Scientist: The target is the terminase small subunit, or possibly one domain of it: MNDVQGWVEAEHIQSEPVTGRMRAHVLEAIEAADHLEITDDAAVELALQLAEIIDNARDSGDPAAFEKTSFGPMPTLHKVLTSLGLNPEGRQKLNLDSGEDNDEW

The starting binder is a nanobody: QVQLVESGGGSVQAGGSLRLSCAASGSVIRINTAGWYRQAPGKQRELVAAIGTFGTTKYADFVKGRFTISRDNAKNTVYLQMNSLKPEDTAVYYCKARIRYSETTVAKYDYWGQGTQVTVSS

Computed backbone of the complex, before any changes:
């Protein structure tokens, strides 16, 4: 456990609000995933656009705009991430975790 | 369009060390999961070590802390540091990497190197 690292990083991070957070996390999931195929490119673009909608609403400073993302963009993003195998439910449905118990990656 | 080239193999006395390198060339946006397999004569190929896109690692049980896998993303290169080598480590070592070859697609494909011989003498 590194107590010094956690304290210092919190200080530097708090100097400005983080924007684009949902889109950044979706990008990280896409880059980490080993299973995506060329035919997933359209769904990936949709996921990134939905994440941007959510981020823009959050960053607008309008709580009502952000609250509205719960009725469309958020559940749709969840479905797209699931279909792409980019969340726990999706990985289970696509059997992406089945290789961890053997000599393969 | 993408090639993996292993280097650093050779002959060494038991107890010695070798460092294997696997350099990816061609159209390489990112190396995702990569690793090393080995195959001794008359045996099946077996996983030695793997490293994920963000640096998580996995080692076969027979490694027992003697080998270390690492990566240098700026050089598109994966390394296997092999210490305390034993005669039973004698094998051809193969690099395998899953690579994103273009910014226009999220797809990643598997590539294999040609292999490099490691020989450990008693």
């Amino acid at each position: 456990m590194n107590d010094v690292q956690g304290w210092v990083e919190a200080e530097h991070i708090q100097s400005e609000p983080v924007t684009g957070r949902m889109r950044a996390h979706v990008l990280e999931a896409i880059e980490a995933a080993d299973h995506l195929e060329i035919t997933d490119d359209a769904a990936v673009e949709l996921a990134l656009q939905l994440a941007e909608i959510i981020d823009n609403a959050r960053d607008s400073g309008d709580p009502a705009a952000f609250e509205k993302t719960s009725f469309g963009p958020m559940p749709t993003l969840h479905k797209v991430l699931t279909s792409l195998g980019l969340n726990p439910e999706g990985r289970q449905k696509l059997n992406l975790d089945s290789g961890e118990d053997n000599d393969e990656w | 369009q993408v090639q993996l080239v292993e280097s650093g193999g050779g002959s060494v006395q038991a107890g010695g060390s070798l460092r294997l390198s696997c350099a990816a060339s061609g159209s390489v946006i990112r190396i995702n999961t990569a690793g090393w397999y080995r195959q001794a004569p008359g045996k099946q190929r077996e996983l030695v070590a793997a490293i994920g896109t963000f640096g998580t690692t996995k080692y076969a049980d027979f490694v027992k802390g003697r080998f270390t896998i690492s990566r240098d993303n700026a050089k598109n290169t994966v390394y296997l540091q092999m210490n305390s080598l034993k005669p039973e480590d004698t094998a051809v070592y193969y690099c395998k990497a899953r690579i994103r070859y273009s910014e226009t697609t999220v797809a990643k494909y598997d590539y294999w190197g040609q292999g490099t011989q490691v020989t450990v003498s008693s």

How does it sit, numbering each chain sequentially?

Colleague: All structures and binding effects here are computed, with none measured. In CDR1, Arg30 forms a salt bridge with target Glu31, while Asn32 and Thr33 hydrogen-bond to target Asp34. In CDR3, Val106 and Ala107 rest on a largely hydrophobic patch that includes target Leu36, Ile38 and Val44. Binder Thr33, Ala50 and Lys96 surround target Trp105. This design is our first template.

Scientist: What about T33S with A97Y? Thr33 bonds to target Asp34 and leans on Trp105, which binder Ala97 only grazes.

Colleague: Predicted affinity falls sharply, and no reliable pose emerges. Serine lacks threonine's methyl and tyrosine adds bulk, so either might disturb the tryptophan's seat.

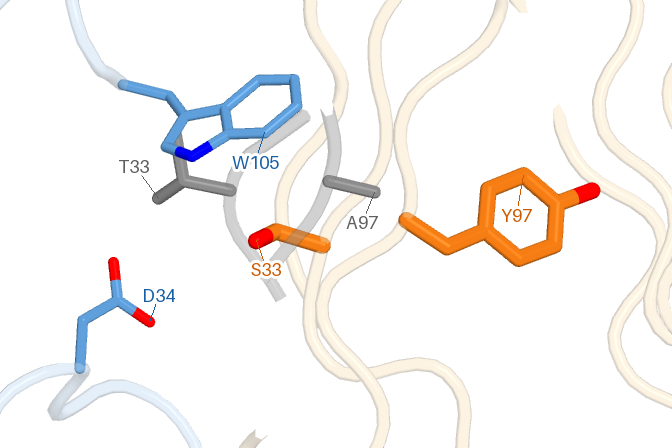
T33S and A97Y by target Asp34 and Trp105, with old side chains gray, new ones orange and target residues blue. In every panel, a dashed line is a polar contact in that particular model; the text goes by what most predictions agree on, which may be fewer bonds.

Scientist: And F54V, K96I and K108L? Phe54 touches target Ala32, Lys96 touches Trp105, and Lys108 bonds to the target backbone at Ile30 and Ala33.

Colleague: The design ranks lower, its placement uncertain. Losing two positive charges may matter against this acidic surface, as may losing the ring.

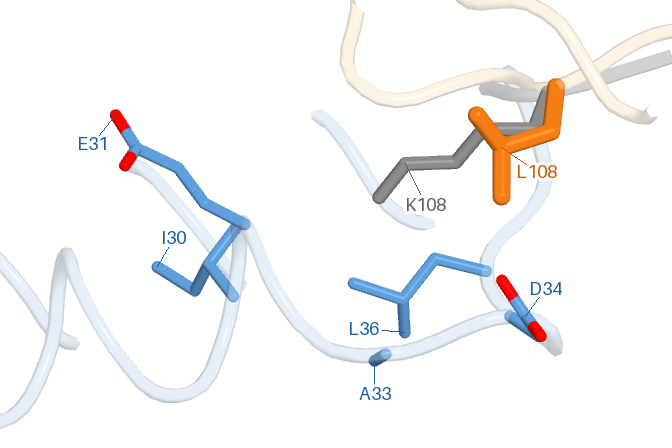
K108L near target Ile30, Ala33 and Asp34.

Scientist: Take R30K and A107T. Arg30 pairs with target Glu31; Ala107 lies against target Glu37 and Ile38.

Colleague: It ranks far lower, with no trustworthy pose. Lysine keeps the charge but changes the geometry, and branched threonine may crowd alanine's spot.

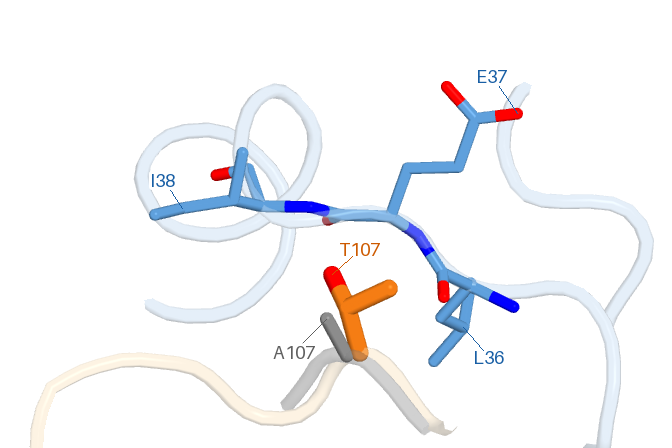
A107T, overlaid on the template's pose, by target Glu37 and Ile38.

Scientist: What of T105F, V106K and Y109W? Thr105 and Val106 bond to target Asp41, Val106 also meets Ile30, Leu36 and Val44, and Tyr109 brushes target Ile38.

Colleague: Predicted affinity drops steeply and the pose is unresolved. Plausibly, lysine suits the hydrophobic patch poorly, and phenylalanine cannot replace threonine's hydrogen bond.

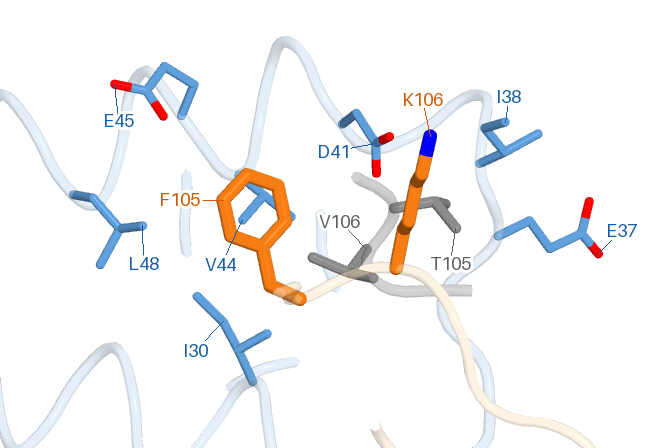
V106K and T105F near target Ile30, Asp41 and Val44.

Scientist: Suppose T33Y and G35N. Thr33 contacts target Asp34 and Trp105; Gly35 skims that tryptophan.

Colleague: That ranks much lower and lacks a dependable pose. Both residues grow, perhaps into space the tryptophan needs.

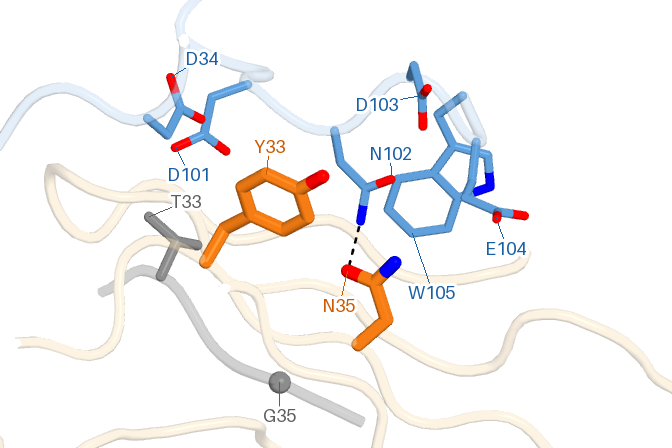
T33Y and G35N near target Asp34 and Trp105.

Scientist: How about T53I, A107E and Y109R? Thr53 grazes target Glu31 and Ala32, Ala107 meets Glu37 and Ile38, and Tyr109 grazes Ile38.

Colleague: Predicted affinity falls, with no clear placement. A glutamate beside target Glu37 could be repelled, though it isn't tested alone.

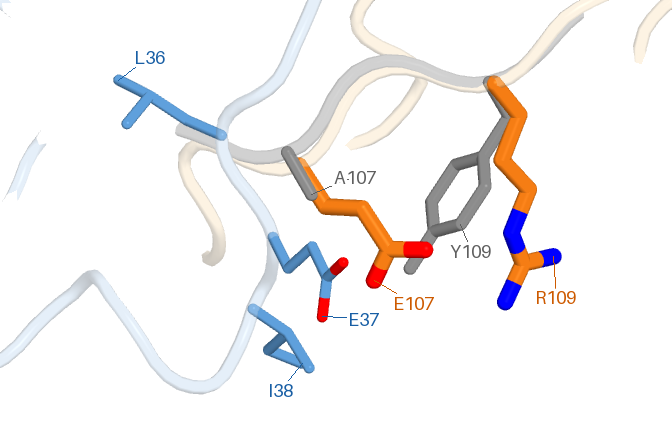
A107E and Y109R, overlaid on the template's pose, by target Glu37 and Ile38.

Scientist: Consider R100D, T105N and K108R. Arg100 pairs with target Glu31, Thr105 bonds to Asp41, and Lys108 bonds to the target backbone.

Colleague: It ranks far lower, and the pose is doubtful. Turning a salt bridge into facing negative charges is one likely cost.

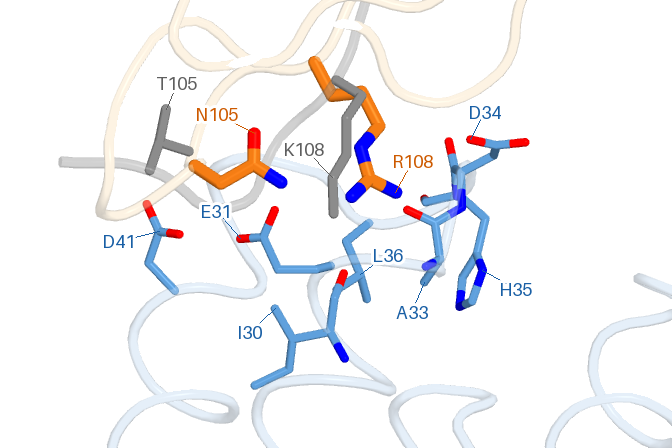
K108R and T105N, overlaid on the template's pose, near target Ala33 and Asp41.

Scientist: And G52A, T56E and Y109E? Gly52 and Thr56 have no lasting target contact, and Tyr109 just brushes target Ile38.

Colleague: Predicted affinity rises, and this becomes the template. None of the new residues holds a steady contact, but binder Arg30, Leu47 and Thr53 gain packing on target Glu31, Trp105 and Ala32, respectively. The benefit may be indirect, through loop shape.

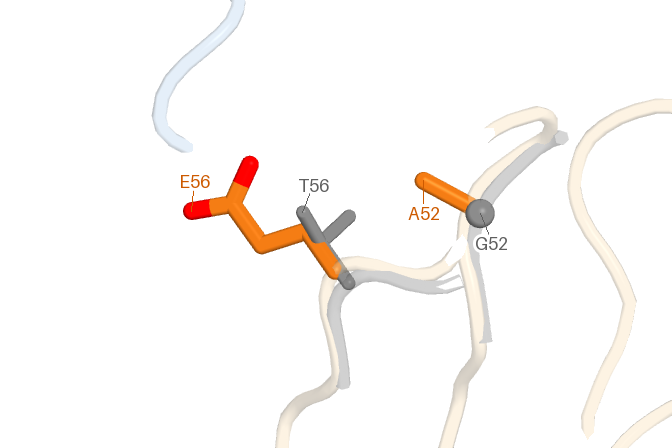
T56E and G52A, with no target residue close enough to draw.

Scientist: What about N32R, T104Y and A107E? Asn32 bonds to target Asp34 and the backbone of Glu31 and Ala33. Thr104 skims target Asp41, and Ala107 meets Glu37 and Ile38.

Colleague: The design ranks far lower, without a credible pose. Arginine may be too long for asparagine's network, and glutamate again risks repulsion.

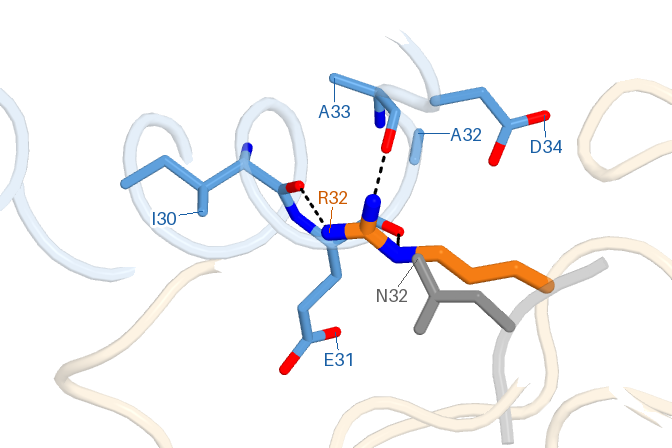
N32R by target Glu31, Ala33 and Asp34.

Scientist: Take N32E, T53Q and V106L. Asn32 makes those same bonds, Thr53 now rests on target Ala32, and Val106 sits on the hydrophobic patch.

Colleague: Predicted affinity falls heavily, leaving the placement unclear. Unlike asparagine, charged glutamate cannot donate side-chain hydrogen bonds, which could contribute.

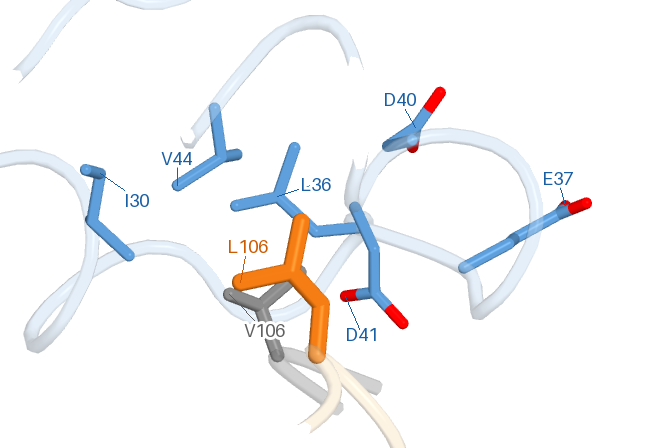
V106L, overlaid on the template's pose, near target Ile30, Leu36 and Val44.

Scientist: And R30K, K58Y and T105K? Arg30 pairs with target Glu31, Lys58 now skims target residues 100 to 102, and Thr105 bonds to Asp41.

Colleague: It ranks much lower, with no settled pose. Lysine facing an aspartate sounds favorable, but fit may matter more than charge.

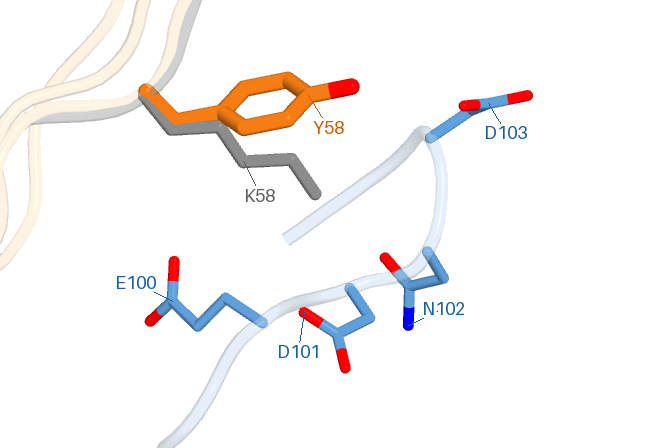
K58Y, overlaid on the template's pose, near target Glu100, Asp101 and Asn102.

Scientist: What of G35Y with R98K? Gly35 grazes target Trp105; Arg98 lies against Asp34 and Trp105.

Colleague: This ranks higher and becomes the template. The pose shifts: Tyr35 brushes target Asp34 and Asp103, Lys98 rests on Asp34, and binder Thr33 and Lys96 lose their packing on Trp105. The contacts don't explain the gain.

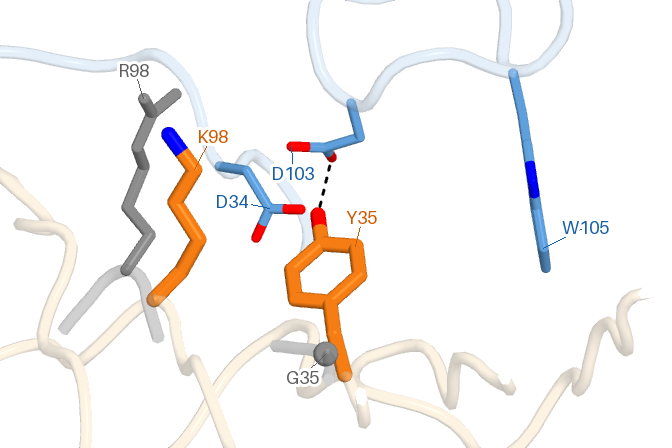
R98K and G35Y near target Asp34, Asp103 and Trp105.

Scientist: Suppose Y35G, Y59L and K108V. Tyr35 brushes those aspartates, and Tyr59 has no steady contact. Lys108 bonds to target Ile30 and Ala33, and pairs backbones with Leu36.

Colleague: Predicted affinity rises, so all three carry forward. In a shifted pose, Val108 packs against target Asp34 and keeps the backbone pairing, Gly35 grazes Trp105, and Leu59 stays clear. Binder Thr33 regains Trp105. Arg30 loses its salt bridge, but it and Thr53 bond to target Glu31's backbone. Compact side chains may let the loops settle better.

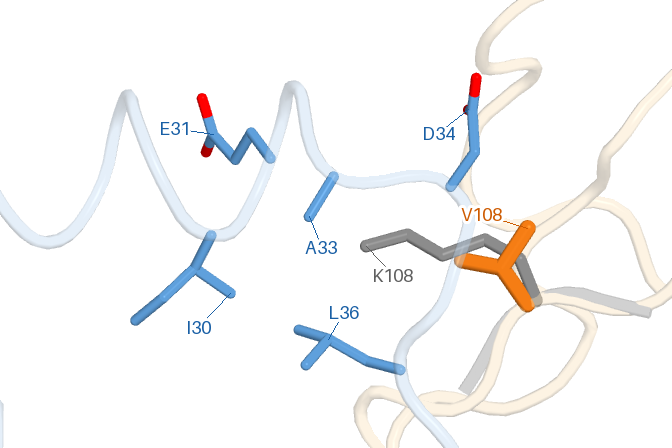
K108V near target Ala33, Asp34 and Leu36.

Scientist: How about T33R, F54L and A107F? Thr33 bonds twice to target Asp34 and touches Trp105, Phe54 covers Glu28 and Ala32, and Ala107 meets Glu37 and Ile38.

Colleague: It ranks far lower, and the pose moves. Arg33 keeps only Trp105, Leu54 only Ala32, and Phe107 finds no new partners. Binder Val108 loses its backbone pairing. The missing hydrogen bonds probably contribute.

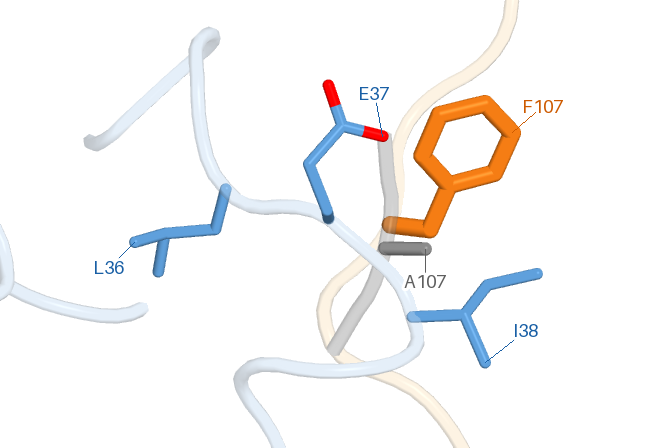
A107F by target Leu36, Glu37 and Ile38.

Scientist: Consider N32K, T33H and G35L. Asn32 and Thr33 both bond to target Asp34, and Gly35 skims Trp105.

Colleague: Predicted affinity falls sharply as the pose shifts. Lys32 bonds to the target backbone but no longer to Asp34, which His33 merely brushes; Leu35 grazes target Asp103. Binder Arg30 recovers its salt bridge, apparently too little to offset releasing Asp34.

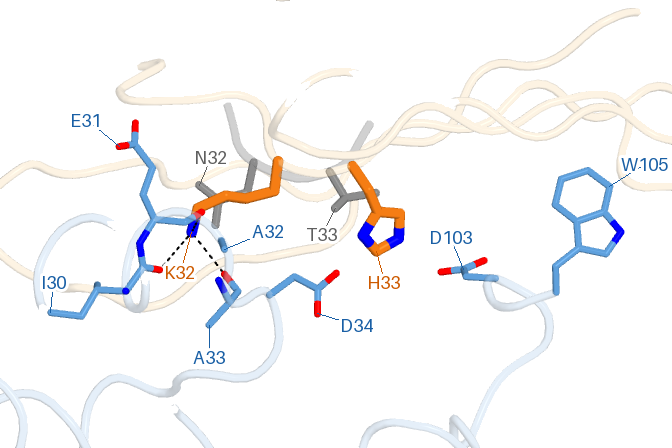
N32K and T33H near target Glu31, Asp34 and Trp105.

Scientist: And A34F, K96Q and V108L? Binder Ala34 grazes target Trp105, Lys96 lies against it, and Val108 contacts target Asp34 and Leu36.

Colleague: That ranks much lower, with an unreliable pose. Position 34 usually points into a nanobody's core, so phenylalanine might distort CDR1.

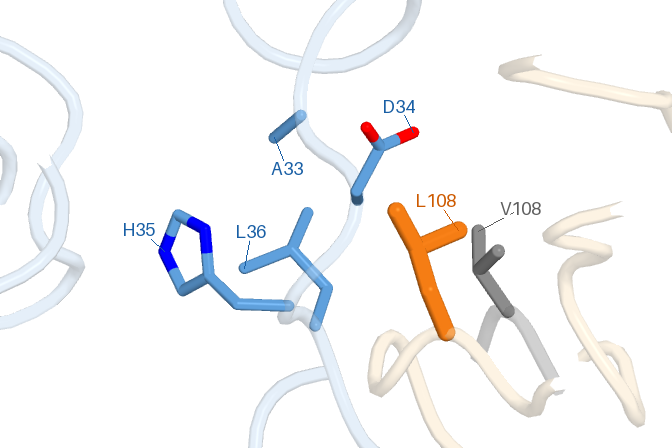
V108L, overlaid on the template's pose, by target Asp34 and Leu36.

Scientist: Take N32D, K98A and V108F. All three old residues touch target Asp34, and Lys98 also reaches Trp105.

Colleague: Predicted affinity drops steeply, and no convincing pose forms. Adding an acid while removing a base beside that aspartate is plausibly repulsive.

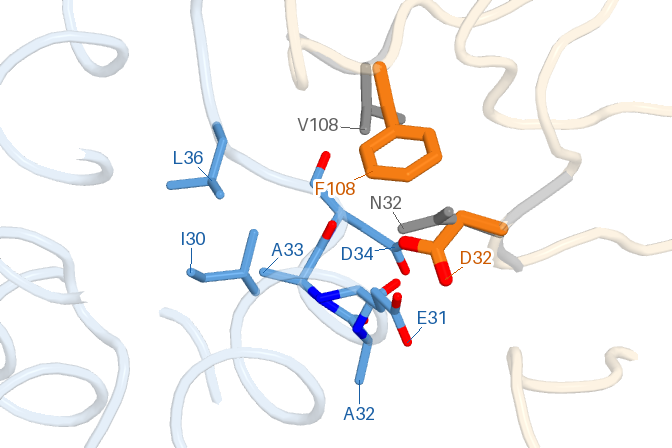
N32D and V108F, overlaid on the template's pose, near target Ala33 and Asp34.

Scientist: What about R30F with K58R? Arg30 bonds to target Glu31's backbone; Lys58 skims target Gly99, Asn102 and Glu104.

Colleague: The design ranks far lower. Phe30 only packs against Glu31. Arg58 touches target Val4 and Trp7 and bonds to the backbone of Gln5, Asn102 and Glu104, but binder Asn32 and Thr33 lose their Asp34 bonds. Peripheral gains seem a poor trade for those.

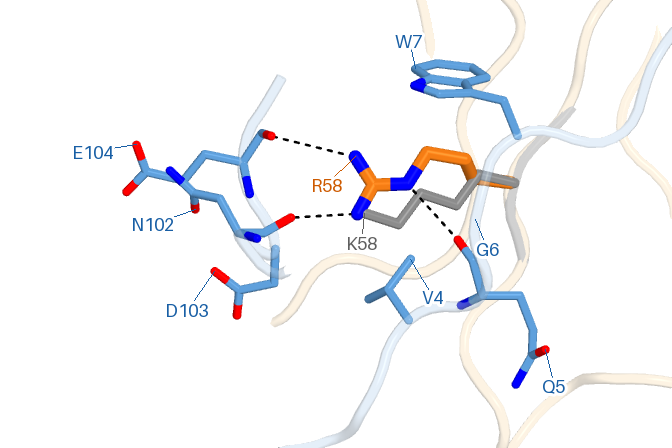
K58R, with the old binder overlaid on the new pose, near target Val4, Trp7 and Glu104.

Scientist: And R30I, K96T and A107Y? Arg30 holds target Glu31, Lys96 touches Trp105, and Ala107 meets Glu37 and Ile38.

Colleague: Predicted affinity falls a long way, with the pose undetermined. Two positive charges go, and tyrosine may be too bulky.

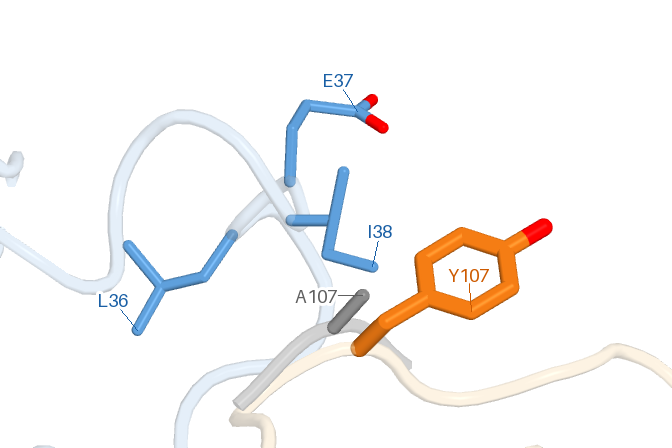
A107Y by target Leu36, Glu37 and Ile38.

Scientist: Which design is best overall?

Colleague: The current template, carrying G52A, T56E, Y59L, R98K, K108V and Y109E. It ranks far above the start, with a confidently predicted interface: QVQLVESGGGSVQAGGSLRLSCAASGSVIRINTAGWYRQAPGKQRELVAAIATFGETKLADFVKGRFTISRDNAKNTVYLQMNSLKPEDTAVYYCKAKIRYSETTVAVEDYWGQGTQVTVSS

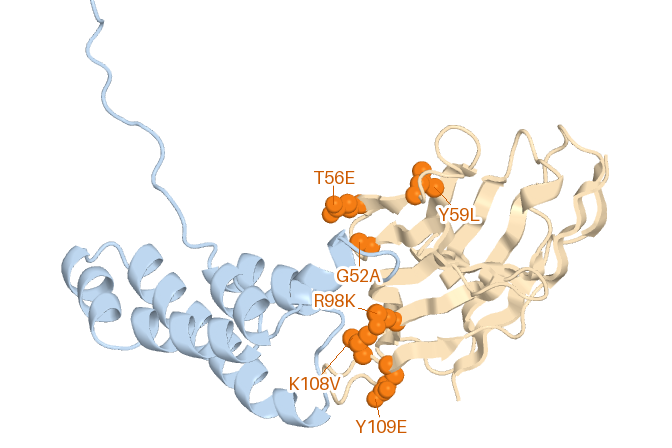
The final complex, target pale blue and binder pale orange, with side chains that differ from the start as orange spheres.

Scientist: So what does this target want?

Colleague: The predictions favor short hydrogen-bond donors, Asn32 and Thr33, at target Asp34, with Arg30 and Thr53 holding Glu31's backbone and Phe54 covering Ala32. Target Trp105 is enclosed by binder Tyr37, Leu47, Ala50, Lys96 and Lys98. Along CDR3, they favor compact residues: Thr105 bonding to target Asp41, Val106 and Ala107 on the hydrophobic patch, and Val108 pairing backbones with Leu36.

Since mutations always come in groups, single-residue preferences remain inferences. The predictions argue against bulk at binder positions 33 and 107, acids at 32 and 107, and any trade that gives up the hydrogen bonds to target Asp34.